Designing a nanobody against a universal stress protein

The target is a universal stress protein from Halarsenatibacter silvermanii: MEKILLAYDGSETCDKAVGKVSELAQDLNASVTVITVVESATSAPSLQNGYSSQREEKAREMAEKCAERIGIENVNIIAKEGNPAHLICNEAEKGDFDLVVMGERGKSRIKRFLIGSTTEKVVRQSKKSVMVVK

The starting binder is a nanobody: QVQLVESGGGLVQAGGSLRLSCAASGFINSRAIMHWYRQAPGKEREWVAAIFLGNSNTHYADSVKGRFTISRDNAKNTVYLQMNSLKPEDTAVYYCNVLDPDGERPADSYWGQGTQVTVSS

Backbone model:
């Protein structure tokens, strides 16, 4: 196991995932990439090659702060605007990652559901191994 | 609850050395990760170094690699940052922070008051 993709959204359960990724990457000598996806305000897709939206820049700032907390050298950053589950799964395949790590719940805490909707979709749709941190 | 107290800062000339201490009180997971961060006036806080308490492995930001050494006292919940060959660019408030890999609390909620390091010339 050489490449870990951490999906980070700033939630409490996602913060626990940071600690687990730090430990795992250290133990396995694995590379870490942090991906943060912010949802679009509209349903219209943003297809601008070379452009950077204000939402994407906020995602980058969030991912950069997460990367610092991992506490190892050379953590990579992916920041995108769009559908989180779709983009996370796509990046995991495109980057040939071995493991996707996510928190059990995202920022939305619906009492009726124990697993966040993005996490559930990634677990169901990803062809890569997924670790969900509780 | 964990409390962190930084100490050892001061005024030093460029090329000099300082040793910072971070004393932790309360329970610290034996596999926790201890970090040093710094924040210069008008700049964002940046990561400096980390030590993994489980295996004592250390990691450094490129800007301090080779000059700074993070270490710990095995008998105490105390982590040190030995800073050698100091540059004016190292002037900042230095903070320590603990990340518990099993904890439920946000890492950002465990900050000390910081210790000022000022490098002149």
């Amino acid at each position: 196991m050489e490449k870990i993709l951490l999906a980070y959204d700033g939630s409490e359960t996602c913060d626990k995932a940071v600690g687990k990724v730090s430990e795992l990457a250290q133990d396995l000598n694995a590379s870490v990439t942090v991906i943060t996806v912010v949802e679009s305000a509209t349903s219209a897709p943003s297809l601008q090659n070379g452009y950077s939206s204000q939402r994407e820049e906020k995602a980058r700032e969030m991912a950069e702060k997460c990367a610092e907390r991992i506490g190892i050298e050379n953590v990579n950053i992916i920041a995108k605007e769009g559908n989180p589950a779709h983009l996370i799964c796509n990046e995991a395949e495109k980057g040939d990652f071995d493991l996707v790590v996510m928190g059990e719940r995202g920022k939305s805490r619906i009492k009726r559901f124990l697993i966040g909707s993005t996490t559930e979709k990634v677990v169901r749709q990803s062809k890569k191994s997924v670790m969900v941190v509780k | 609850q964990v409390q962190l107290v930084e100490s050892g800062g001061g005024l030093v000339q460029a090329g000099g050395s300082l040793r910072l201490s971070c004393a932790a009180s309360g329970f610290i997971n034996s596999r926790a990760i201890m970090h040093w961060y710094r924040q210069a006036p008008g700049k964002e806080r940046e990561w400096v170094a980390a030590i993994f308490l489980g295996n004592s492995n250390t990691h450094y930001a490129d800007s301090v690699k080779g000059r700074f050494t993070i270490s710990r006292d095995n008998a105490k919940n105390t982590v040190y940052l030995q800073m050698n060959s100091l540059k004016p660019e190292d002037t900042a408030v230095y903070y320590c922070n603990v990340l518990d890999p099993d904890g439920e609390r946000p890492a950002d909620s465990y900050w000390g008051q910081g210790t000022q390091v000022t490098v002149s010339s």

The site spans helical target residues from Glu12 to Asp27 and from Glu68 to Ile70, plus the loop from Gly71 to Glu73. It mixes charged side chains with glycines at positions 19 and 71. All structures and binding outcomes here are computed, and none comes from an experiment. Numbering runs sequentially along each chain, not by an antibody scheme. Each variant carries one binder mutation made on the best design so far, and is compared with that design.

Problem: Binder Phe52, in CDR2, lies against target Ser22, Gln26 and Ile72. What does Phe52Leu do?

Solution: The variant scores far below the starting design and is set aside. It has no reliable modelled placement, which suggests that leucine cannot replace the broad aromatic ring.

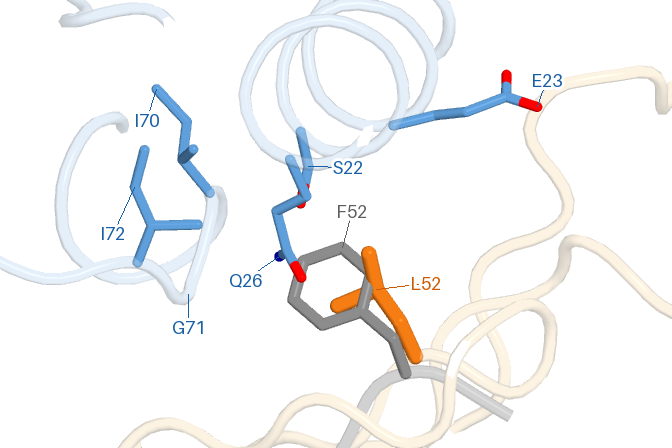
Phe52Leu, with the old side chain gray, the new one orange and target residues blue, including Ser22, Gln26 and Ile72. The close-ups each come from a single predicted structure, whose polar contacts are dashed; the description keeps to bonds found in a majority of the models.

Problem: Binder Gly103, in CDR3, only grazes target Lys16. How does Gly103Ser fare?

Solution: It is predicted to bind more weakly, so glycine stays. No dependable complex emerges; the loop may need a backbone shape that glycine adopts more easily.

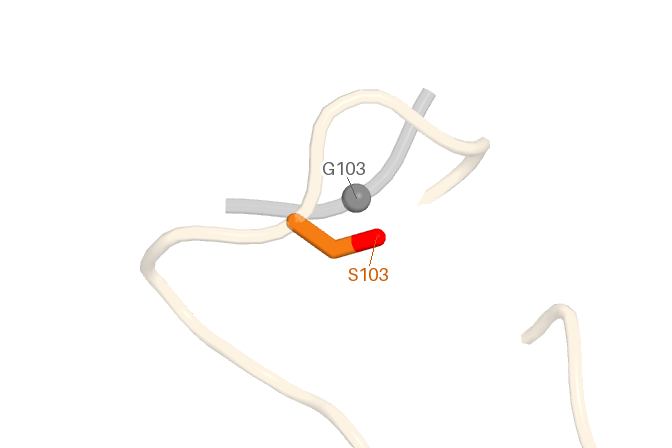
Gly103Ser, with no target residue near enough to draw.

Problem: Binder Leu99, in CDR3, rests on target Gly19. What follows from Leu99Trp?

Solution: It brings a predicted gain and is kept. Trp99 meets target Val18 and Arg69, while binder Tyr37 picks up target Glu68. The larger ring probably covers more of the helical surface, outweighing losses that include binder His35's hydrogen bond to target Arg69 and binder Asp102's salt bridge to target Lys20.

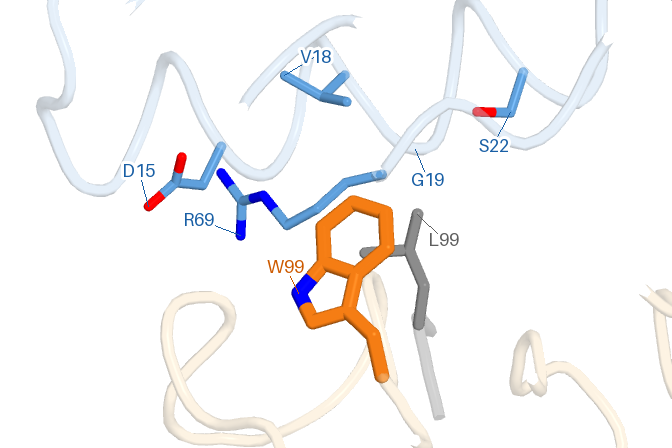
Leu99Trp beside target Asp15, Val18, Gly19, Ser22 and Arg69.

Problem: Binder Pro101, in CDR3, sits against target Gly19. What is the effect of Pro101Trp?

Solution: The predicted loss is large, and proline stays. The variant cannot be placed with confidence, so contacts offer no explanation.

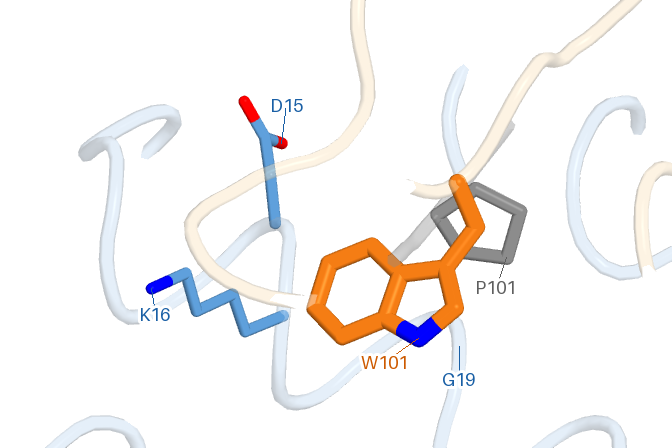
Pro101Trp laid onto the earlier design's pose, near target Asp15, Lys16 and Gly19.

Problem: Binder Ala107, in CDR3, brushes target Asp15 and Arg69. How does Ala107Gly compare?

Solution: It scores far below the best design so far and is dropped. Its bound position is uncertain. Removing the methyl group may leave the loop too flexible.

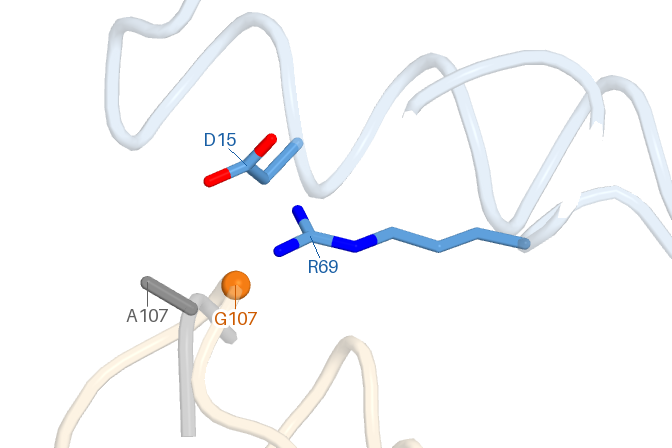
Ala107Gly beside target Asp15 and Arg69.

Problem: Binder Arg31, in CDR1, forms a salt bridge with target Glu23. What happens with Arg31Lys?

Solution: Predicted binding is about the same, and arginine stays. Lysine makes the same bridge, although binder Pro106 loses contact with target Glu12. Positive charge seems to matter more here than exact shape.

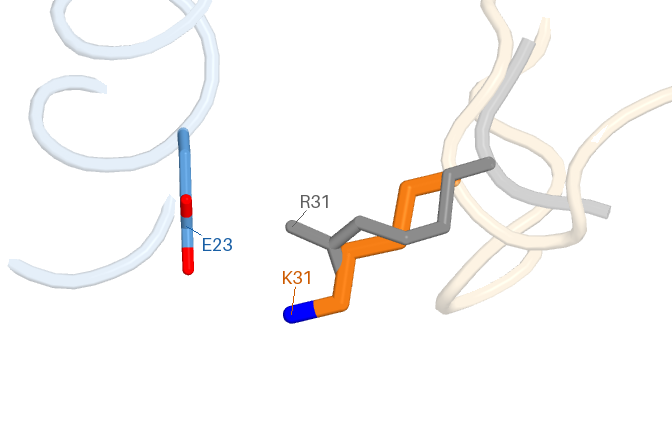
Arg31Lys beside target Glu23.

Problem: Binder Gly54, in CDR2, has no consistent contact with the target. What does Gly54Arg do?

Solution: The variant is predicted to bind more tightly, and Arg54 is carried forward with Trp99. It lies along target Glu23 and forms salt bridges with target Glu23 and Asp27, while binder Pro106 leaves target Glu12. A long, positive side chain likely reaches an acidic patch that glycine cannot.

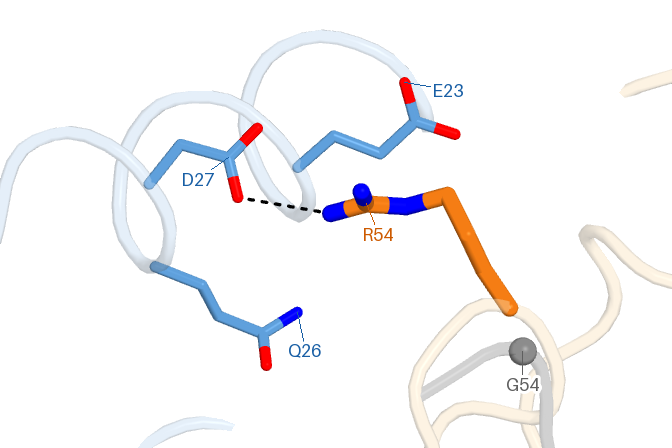
Gly54Arg beside target Glu23, Gln26 and Asp27.

Problem: Binder Ser109, in CDR3, makes no lasting target contact. How does Ser109Lys fare?

Solution: It gives a large predicted loss and is discarded. No trustworthy complex is modelled, so repulsion from nearby target Arg69 is only a guess.

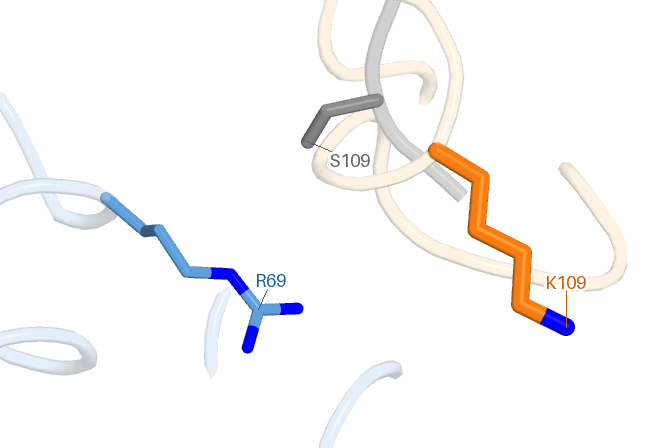
Ser109Lys near target Arg69.

Problem: Binder Ile33, in CDR1, lightly contacts target Ser22, Arg69 and Ile70. What comes of Ile33Glu?

Solution: Predicted binding is much weaker, so isoleucine stays. The variant has no convincing bound arrangement, perhaps because a charge is costly to bury here.

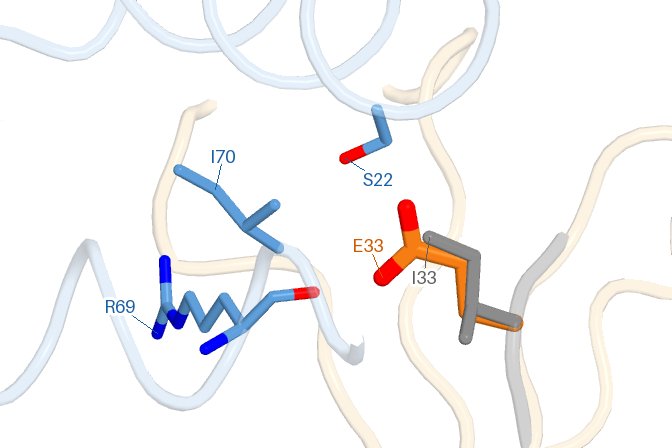
Ile33Glu laid onto the earlier design's pose, near target Ser22, Arg69 and Ile70.

Problem: Binder Pro101 still rests on target Gly19. What does Pro101Trp do in the current design?

Solution: It scores above the best design so far and joins Trp99 and Arg54. Trp101 spreads over target Lys16, Gly19, Lys20 and Glu23, where glycine plausibly leaves room for a flat ring. Only Arg54 distinguishes this variant from the earlier Pro101Trp variant, so its salt bridges may steady an arrangement that accommodates tryptophan.

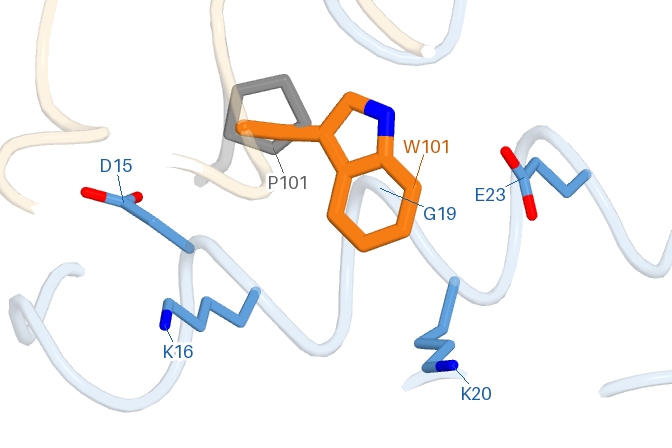
Pro101Trp beside target Asp15, Lys16, Gly19, Lys20 and Glu23.

Problem: Binder Phe52 now contacts target Ser22, Gln26, Gly71 and Ile72. How does Phe52Ser compare?

Solution: It scores far lower and is not kept. Serine just skims target Gln26. Binder Asn57 and His59 lose their hydrogen bonds to that residue, and binder His35 loses its bond to target Arg69, which had returned. The ring appears both to fill space and to position its neighbours.

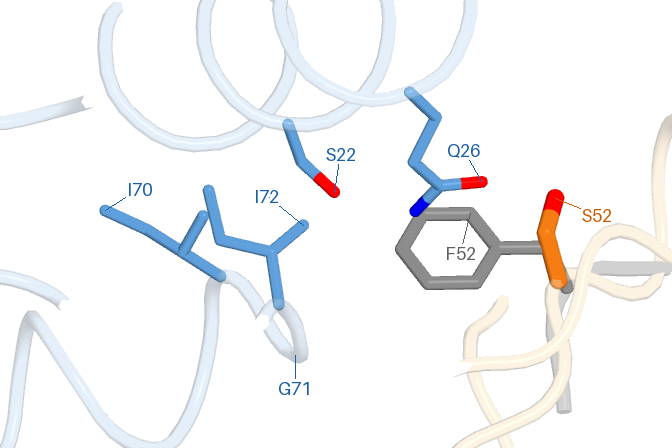
Phe52Ser beside target Ser22, Gln26, Gly71 and Ile72.

Problem: Binder Trp99 now covers target Asp15, Val18, Gly19 and Arg69. What follows from Trp99Leu, which restores the starting residue?

Solution: A large predicted loss follows, and tryptophan stays. Leucine retains only target Val18 and Arg69. Binder Trp47 gains target Ile72, but binder Trp101 loses target Lys16 and binder Ala107 loses its backbone hydrogen bond to target Arg69. The larger ring probably supports the fit of the surrounding CDR3.

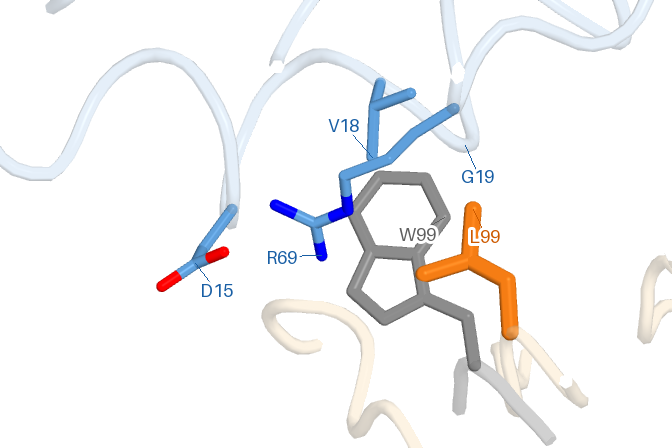
Trp99Leu beside target Asp15, Val18, Gly19 and Arg69.

Problem: The backbone of binder Ala107 hydrogen-bonds to target Arg69. What is the effect of Ala107Pro?

Solution: The variant is predicted to bind far more weakly and is dropped. Proline touches target Asp15 but lacks that hydrogen bond. Other losses include binder His35's bond to target Arg69 and binder Trp99's contact with target Asp15. Together with Ala107Gly, this suggests a backbone shape that alanine holds better than glycine or proline.

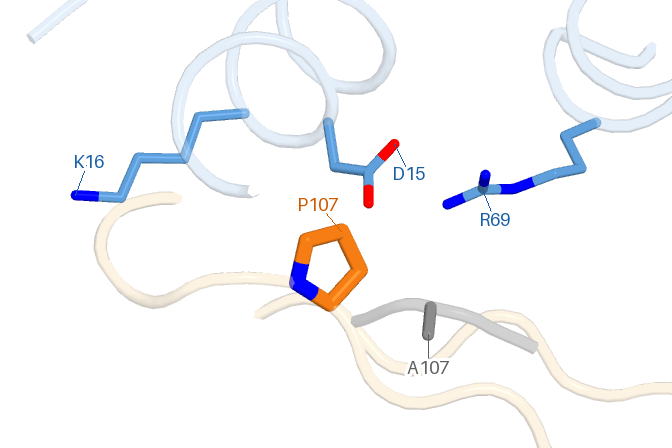
Ala107Pro, with the old binder laid onto the new pose, near target Asp15, Lys16 and Arg69.

Problem: Binder Arg31 pairs with target Glu23 but also lies near the like charge of target Lys20. How does Arg31Tyr fare?

Solution: The predicted loss is large, and arginine stays. No clear binding position emerges. Since lysine is tolerated, the salt bridge probably outweighs any repulsion.

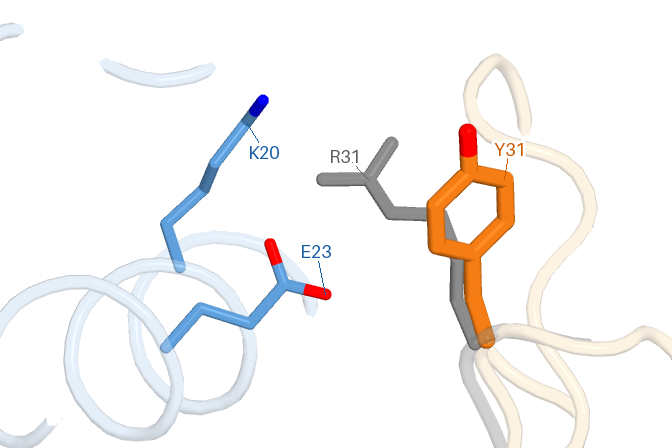
Arg31Tyr laid onto the earlier design's pose, near target Lys20 and Glu23.

Problem: Binder Ala50, in CDR2, sits against target Gly71. What happens with Ala50Arg?

Solution: It scores far below the best design so far and is set aside. The complex cannot be modelled reliably, and arginine is probably too bulky for so close an approach.

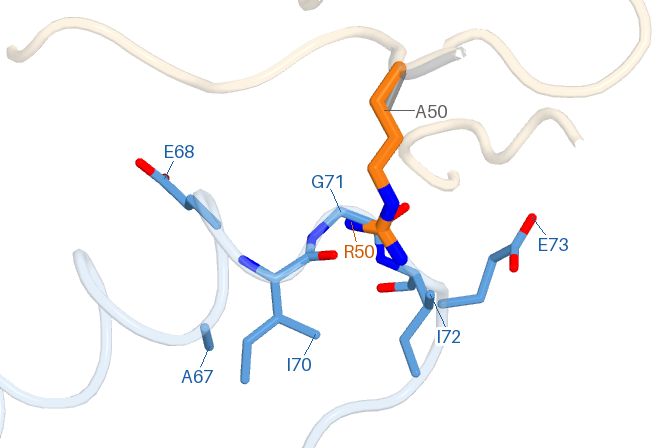
Ala50Arg laid onto the earlier design's pose, near target Glu68, Gly71 and Glu73.

The overall best design is Gly54Arg+Leu99Trp+Pro101Trp. It has a confidently modelled interface and is predicted to bind far more tightly than the start.

Its sequence is: QVQLVESGGGLVQAGGSLRLSCAASGFINSRAIMHWYRQAPGKEREWVAAIFLRNSNTHYADSVKGRFTISRDNAKNTVYLQMNSLKPEDTAVYYCNVWDWDGERPADSYWGQGTQVTVSS

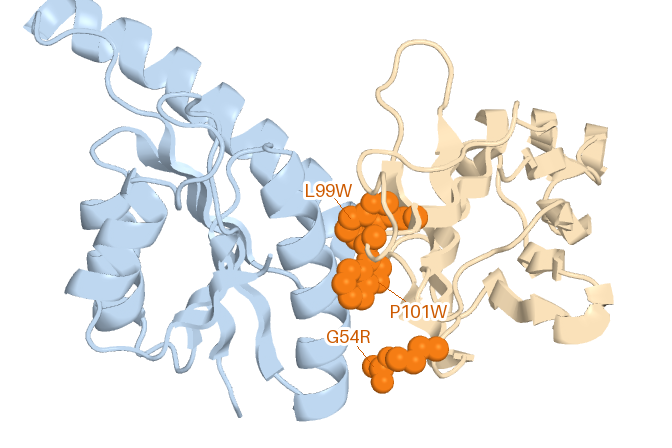
The final complex, with the target pale blue, the binder pale orange and the side chains of Gly54Arg+Leu99Trp+Pro101Trp as orange spheres.

Against this target, the predictions favor large aromatic side chains on the helical face: binder Phe52 by target Ser22, Gln26 and Ile72, and binder Trp99 and Trp101 around target Gly19. Trp101 is favored only with Arg54 present. They also favor positive charge facing target Glu23 and Asp27, from arginine at binder position 54 and arginine or lysine at 31. Binder His35, Trp47, His59 and Tyr60 engage the target stretch from Glu68 to Glu73, though no variant tests them.

In the binder, the predictions argue against shrinking Phe52 or Trp99, removing the charge at 31, or introducing glutamate at 33, arginine at 50 or lysine at 109. They favor keeping Gly103 and Ala107, small residues that likely preserve the shape of CDR3.